# Side-chain replacements in a minibinder against a bacterial enamine/imine deaminase

The target, a bacterial enamine/imine deaminase, has the sequence: MSAAGGGIRPFAFTPADGVPPSVAPFVHATATGETLYVTGQMPTDTTGSVVSHDIAAQTDQVLRNLLRVTQLCGGGLADVVSVRAYLTDWSEYQAFNAAYAAWFPDRLPSRTCVGVTGLAVDARVEIDWVCWRSGGWGST

The starting minibinder, of 86 residues, has the sequence: GWDRLEATMSEEALEELLGGSITLPDGTIVNLGNAKKTYRFYDPDLNKIYIVITVPDENSDDEDALVYVGIIYDLDTKRLVIYVYK

Backbone model:
Amino acid sequence: MSAAGGGIRPFAFTPADGVPPSVAPFVHATATGETLYVTGQMPTDTTGSVVSHDIAAQTDQVLRNLLRVTQLCGGGLADVVSVRAYLTDWSEYQAFNAAYAAWFPDRLPSRTCVGVTGLAVDARVEIDWVCWRSGGWGST
Amino acid sequence: GWDRLEATMSEEALEELLGGSITLPDGTIVNLGNAKKTYRFYDPDLNKIYIVITVPDENSDDEDALVYVGIIYDLDTKRLVIYVYK
């Protein structure tokens, strides 16, 4: 197989794959070795539309988007090791926690959660995560 | 704080629970039947139901205090996990 680019493998998908469109200069995920870096996800559906004003619904959609990207790269929720969450309204932190925690019934990943002044598409929440799995990512 | 509860139950028992109350390890009662807000989502890929419930904190001196409840239910294994934030 090609050695070009060393150990860095980008993953880019389309709405036909079940993820929101990539409308800015990023790929959906990048792998190096056994680690996968998944791009931050917004609470948007495959048309790019924000799904709701509600923080619980937005959190759910963001996590569904992250999971779908991770699955397309060959993994699942059990592979998530580190999470970063960004909220525009800190008064929603506990409602966010309730929605978020339900996704990790077996093992919670490490997490940083911070308040920010704004997110794209007037989202209330954005999340990215890092995954690890023995044997790496994709077919190579 | 927060609390984590786990059980195995039928889908019918889950619906009954959602209309009733749970007791936390510290003795606090959370009345899910008094929900001010409920969000519910079925994930067909994982075959799981996610529920987020907001209820009044009936054990608080502050009448405006809320409890946030996150629930995941596995339709294959009948496993229920509940997270409670006050």

The site on the target is largely helical. One stretch presents A56, A57, D60, R64, L67 and Q71, with D54 in the preceding loop. Another runs from Q94 to W103, is rich in alanine, and leads into a loop bearing F104, P105 and D106. The binder meets this surface mainly with side chains from its β-strands.

All structures and binding outcomes described here come from computational prediction, and none has been measured. Each design carries one replacement in the binder and is compared with the parent sequence, meaning the best sequence up to that point.

## 1. Y68F

Taken alone, the Y68F variant is predicted to bind less tightly than the parent sequence. On strand 6, the binder's Y68 rests against target Q94 and A95. Phenylalanine lacks only the hydroxyl, yet the variant cannot be placed reliably on the target. The hydroxyl may suit this partly polar patch, although no specific hydrogen bond accounts for the result.

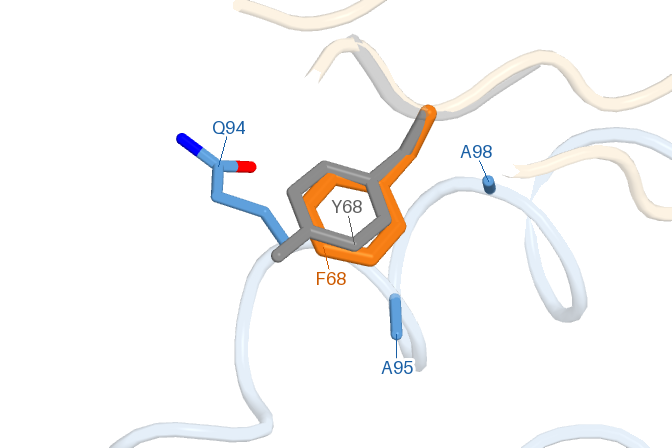
Y68F laid onto the parent's pose, with the old side chain in gray, the new one in orange, and target Q94, A95 and A98 in blue. These views use one predicted model apiece and draw its polar contacts as dashes; some don't hold up in repeat predictions, and the text doesn't count them.

## 2. L46V

The computed verdict on L46V is reduced binding. L46 reaches from a binder loop to make a hydrophobic contact with target L67. Valine is shorter and may fail to span that distance, but the variant has no dependable modelled complex in which to check this.

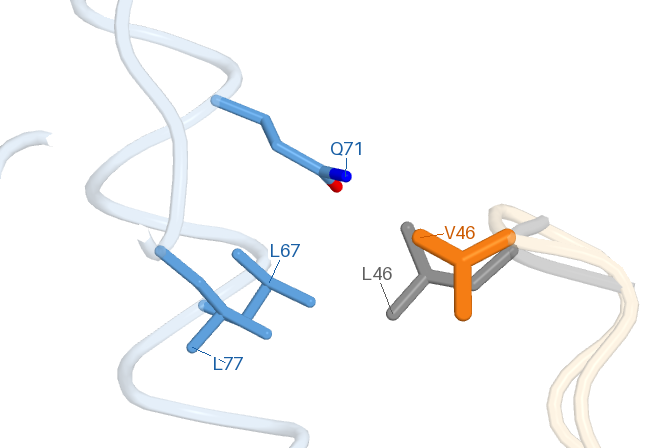
L46V superposed on the parent's pose, beside target L67, Q71 and L77.

## 3. Y50K

If the binder is given Y50K, it is expected to bind the target better. On strand 5, tyrosine lies against target A102 and W103. Lysine keeps the W103 contact and adds a salt bridge to target D60, while binder Y83 loses contact with A102. A flexible aliphatic chain with a charged tip plausibly suits this mixed surface better than a rigid ring. Y50K is carried forward.

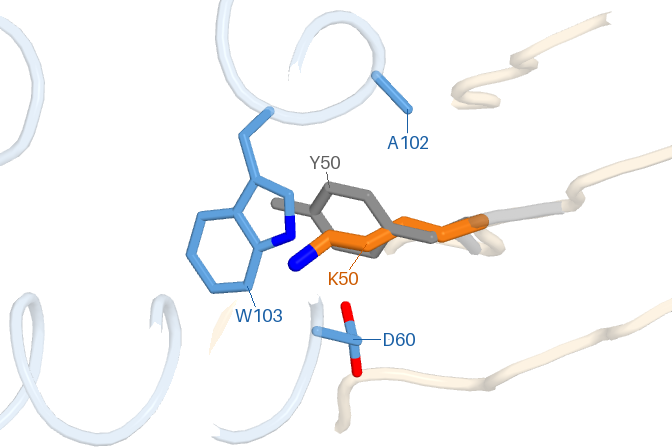
Y50K with target D60, A102 and W103.

## 4. V81W

On its own, V81W is predicted to weaken binding. The valine on strand 7 sits against target P105, and tryptophan does the same without gaining another partner. Its bulk may be awkward here, though the contacts alone do not explain the loss.

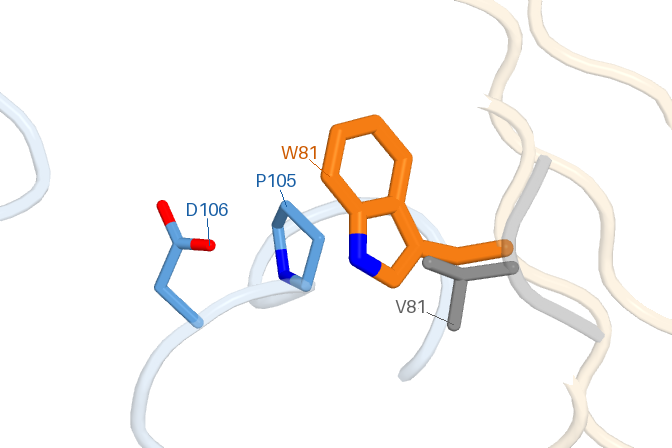
V81W beside target P105 and D106.

## 5. I72M

The modelled verdict on I72M is essentially unchanged binding. Either side chain on strand 6 covers target A102 and P105, suggesting that the two hydrophobic residues serve about equally. Elsewhere, binder K50 gains contact with A102 and loses its salt bridge to target D60. The parent sequence keeps I72.

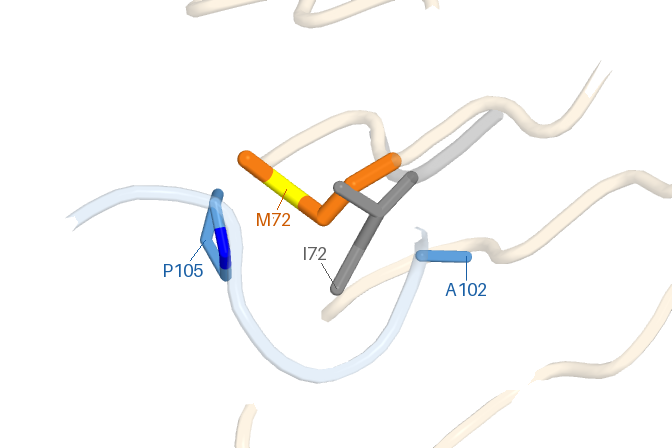
I72M with target A102 and P105.

## 6. G70I

Given G70I, the binder is expected to bind far worse. G70, on strand 6, only grazes target A98 and A102, and the isoleucine variant finds no convincing placement. The absence of a side chain probably lets the strand approach the helix closely, leaving no room for a branched residue.

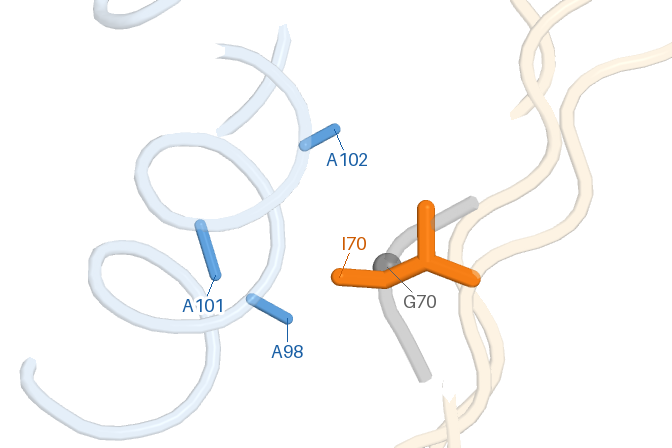
G70I with target A98, A101 and A102.

## 7. R4A

Taken alone, the R4A variant is predicted to bind far less tightly than the parent sequence. From strand 1, R4 donates a hydrogen bond to the backbone of target P105. Alanine has neither the reach nor a side-chain donor, which may be why the modelled complex becomes uncertain.

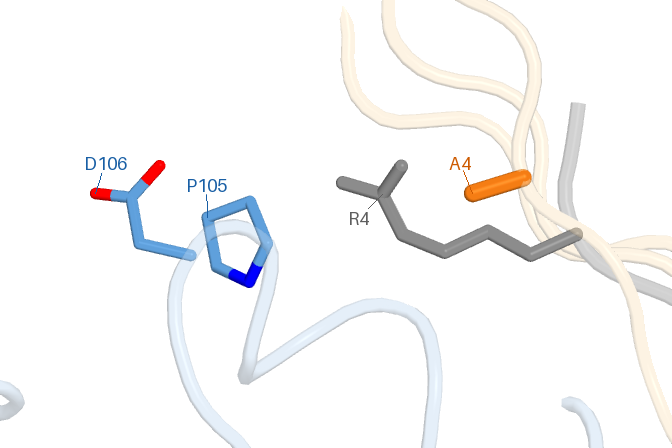
R4A near target P105 and D106.

## 8. R4V

The computed verdict on R4V is greatly reduced binding. Valine loses the hydrogen bond to target P105 and makes no lasting contact of its own. Binder Y83 gains a hydrogen bond to the P105 backbone, but this apparently cannot substitute for the arginine.

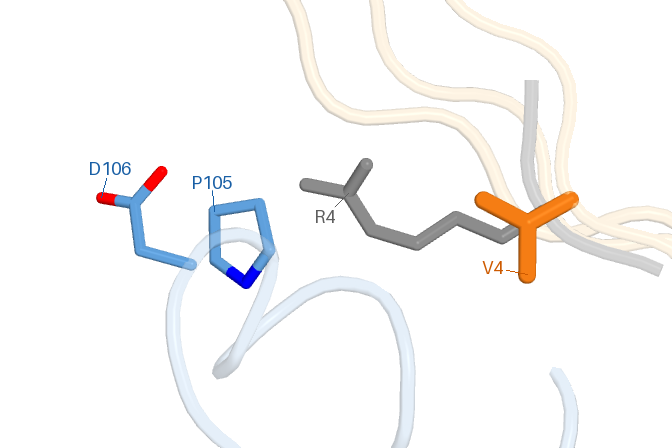
R4V near target P105 and D106.

## 9. K37S

If the binder is given K37S, it is expected to bind worse. K37, on strand 4, forms a salt bridge with target D54, whereas the short, neutral serine has no consistent partner on the target. Loss of the charge pair is the likely cause.

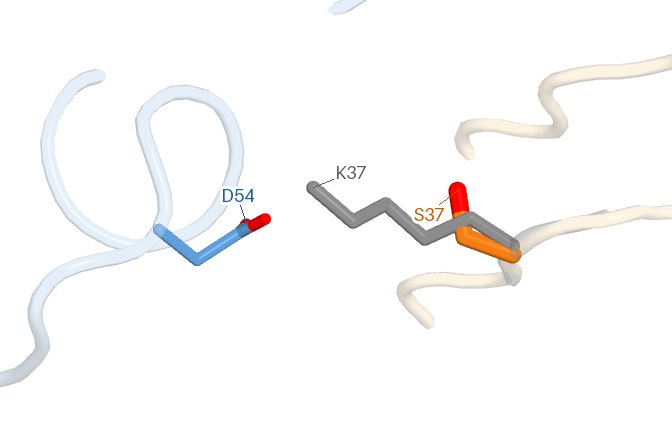
K37S with target D54.

## 10. Y68T

By itself, Y68T is predicted to loosen binding greatly. The tyrosine ring that meets target Q94 and A95 gives way to a small, branched side chain, and no reliable binding arrangement emerges. A hydroxyl alone seems insufficient without the ring's reach and surface.

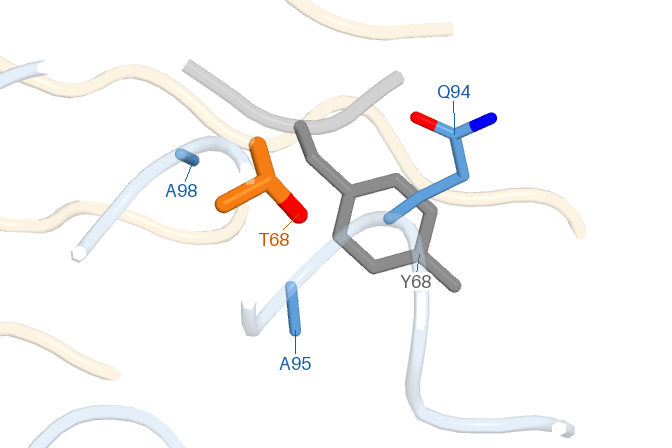
Y68T with target Q94, A95 and A98.

## 11. Y85F

The modelled verdict on Y85F is greatly improved binding. On strand 7, both rings lie against target Q94, N97, A98 and A101, but with phenylalanine the backbone of neighbouring binder K86 gains a hydrogen bond to Q94. Removing the hydroxyl may let the end of the chain settle better against the helix, although the visible change is modest for so large an effect. Y85F joins Y50K in the parent sequence.

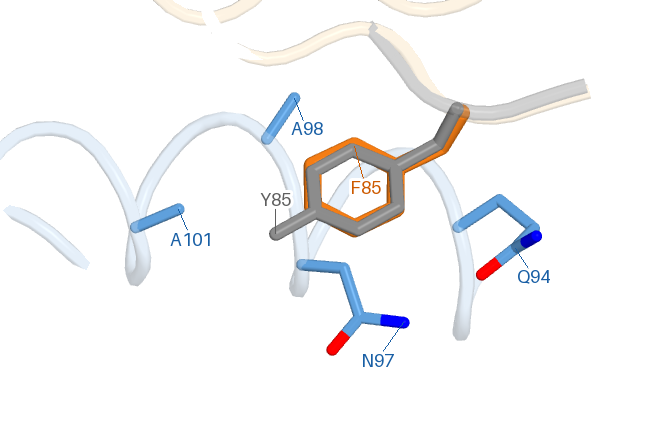
Y85F with target Q94, N97, A98 and A101.

## 12. K50I

With K50I, the binder is expected to bind much as before. In the current parent sequence, K50 touches target W103 but shows no salt bridge to D60. Isoleucine preserves the W103 contact, and binder F41 gains one with D60. Aliphatic packing therefore seems enough to match lysine in this setting. K50 stays.

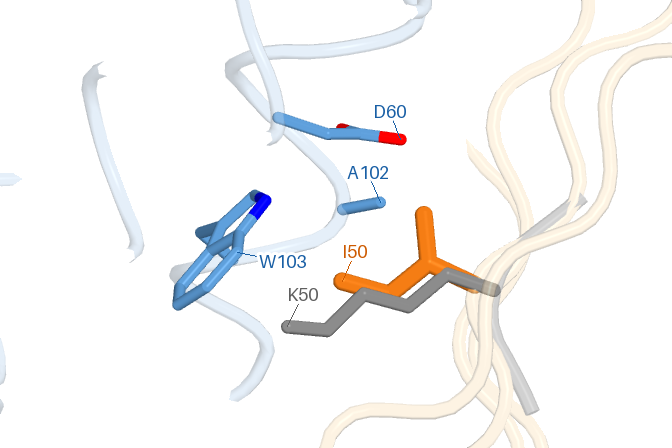
K50I with target D60, A102 and W103.

## 13. R4I

Taken alone, the R4I variant is predicted to bind less tightly than the parent sequence. Isoleucine gives up the hydrogen bond to the backbone of target P105 and finds no stable contact in exchange. Together with the alanine and valine designs, this suggests that nonpolar side chains cannot do the work of a long hydrogen-bond donor here.

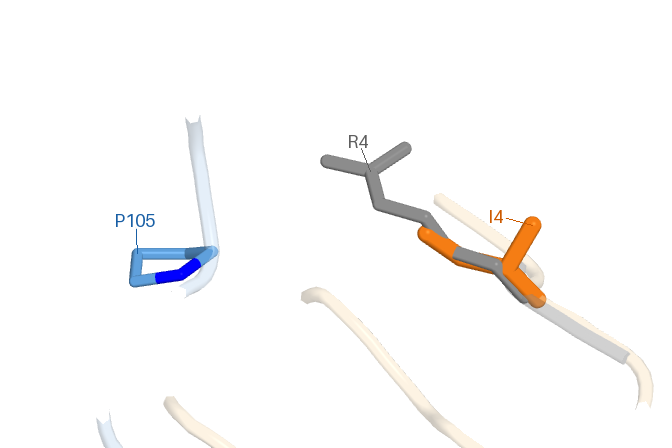
R4I near target P105.

## 14. Y68L

The computed verdict on Y68L is reduced binding. Leucine still meets target Q94 and A95, but the backbone hydrogen bond from binder K86 to Q94 disappears. New contacts of binder F41 with target D60, and of binder K50 with target A102, do not compensate. The three replacements at this position suggest that tyrosine's ring and hydroxyl both matter.

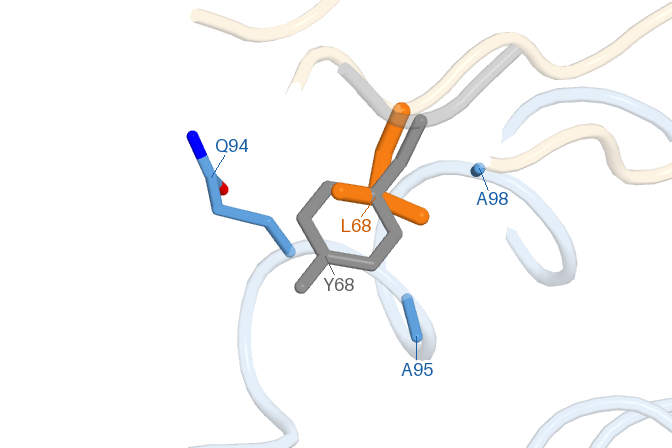
Y68L with target Q94, A95 and A98.

## 15. K50R

If the binder is given K50R, it is expected to bind better. Where lysine touches only target W103, arginine lies against both A102 and W103 and forms a salt bridge with D60. Binder Y39 and D45 also gain hydrogen bonds to target R64 and Q71, respectively. These gains appear to outweigh the cost of bringing arginine near the like charge of R64. K50R is carried forward alongside Y85F.

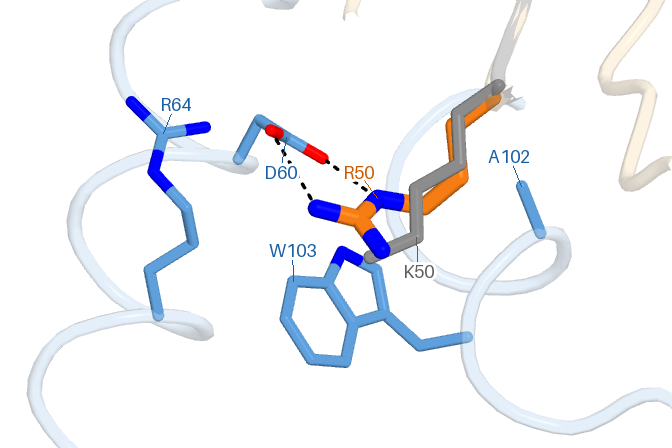
K50R with target D60, R64, A102 and W103.

## 16. K37R

On its own, the K37R variant is predicted to bind about as tightly as the parent sequence. Arginine preserves the salt bridge to target D54, so positive charge with adequate reach seems to be what counts. An added contact between binder W2 and target L108 brings no clear benefit, and K37 is retained.

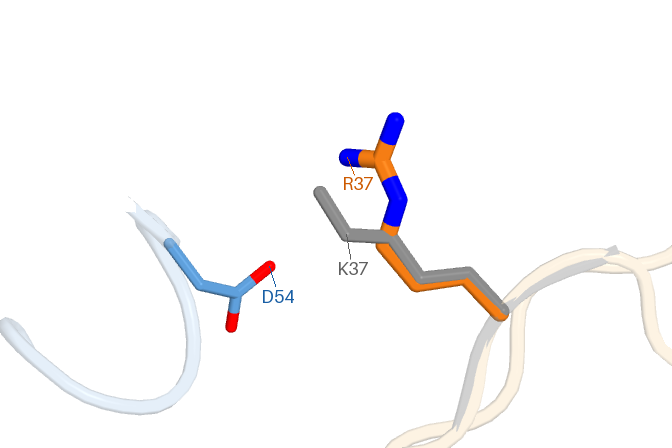
K37R with target D54.

## 17. K86R

The modelled verdict on K86R is little change in binding. The binder's terminal K86 hydrogen-bonds to target Q94 through its backbone, whereas arginine only brushes that residue. The bond thus appears dispensable, which cautions against using it alone to explain Y85F or Y68L. The replacement is not kept.

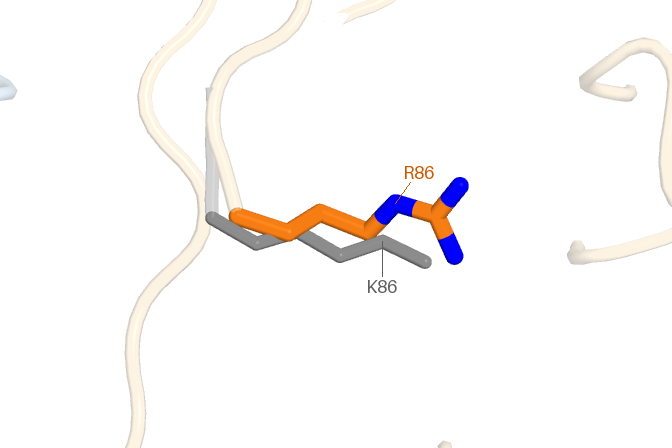
K86R, with no target residue near enough to be drawn.

## 18. K48R

Given K48R, the binder is expected to bind about the same. On strand 5, K48 makes only glancing contact with target P105. Arginine skims L77, W103 and P105, and binder I72 gains a contact with W103. The position is probably too peripheral for this conservative replacement to matter, and K48 stays.

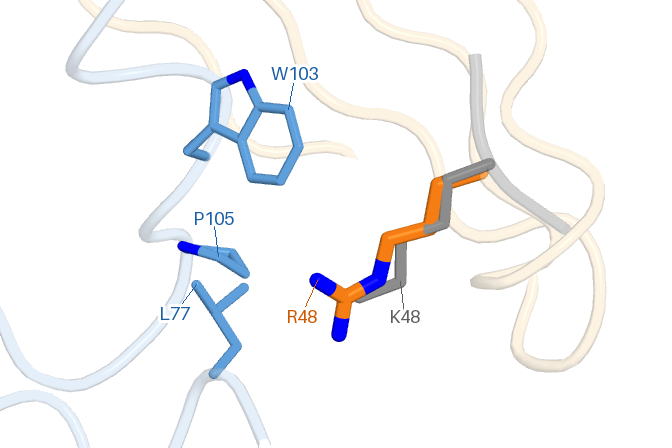
K48R with target L77, W103 and P105.

## The resulting binder and the preferences of the target

The best sequence overall is that of design 15, which differs from the start by Y50R+Y85F and is predicted to bind far better.

Its sequence is: GWDRLEATMSEEALEELLGGSITLPDGTIVNLGNAKKTYRFYDPDLNKIRIVITVPDENSDDEDALVYVGIIYDLDTKRLVIYVFK

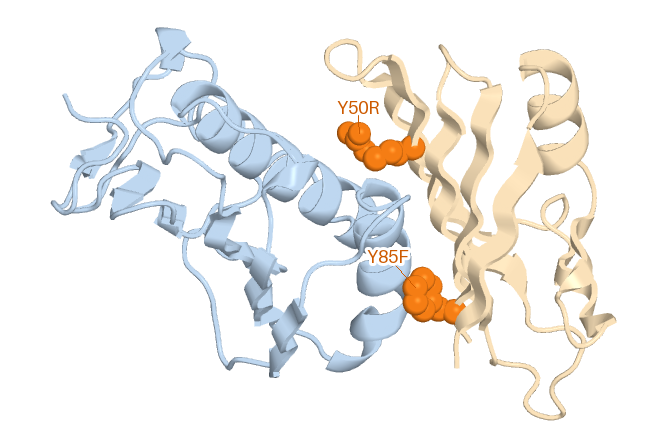
The whole final complex, with the target in pale blue, the binder in pale orange and the side chains that differ from the start as orange spheres.

Against the target's alanine-rich helix, the predictions favor a close fit: phenylalanine at binder position 85, tyrosine at 68, glycine at 70, and isoleucine or methionine at 72. The hydroxyl has to be judged site by site, since removing it helps at 85 and harms at 68. Binder Y39, F41, D45, V52, R79 and Y83 also contribute modelled contacts, but no replacement tests their importance.

Around this core, the predictions favor long, basic side chains. Arginine at binder position 50 pairs with target D60 while covering A102 and W103, lysine or arginine at 37 pairs with target D54, and arginine at 4 reaches the backbone of target P105. Nonpolar contacts are served by leucine at 46, against target L67, and valine at 81, against P105. Positions 48 and 86 accept lysine and arginine alike.

The heaviest predicted penalties come from filling the space at binder position 70 with isoleucine, placing a small nonpolar residue at 4, or shrinking 68 to threonine. The predictions also argue against removing the charge at 37, shortening the side chain at 46, and adding a bulky ring at 81.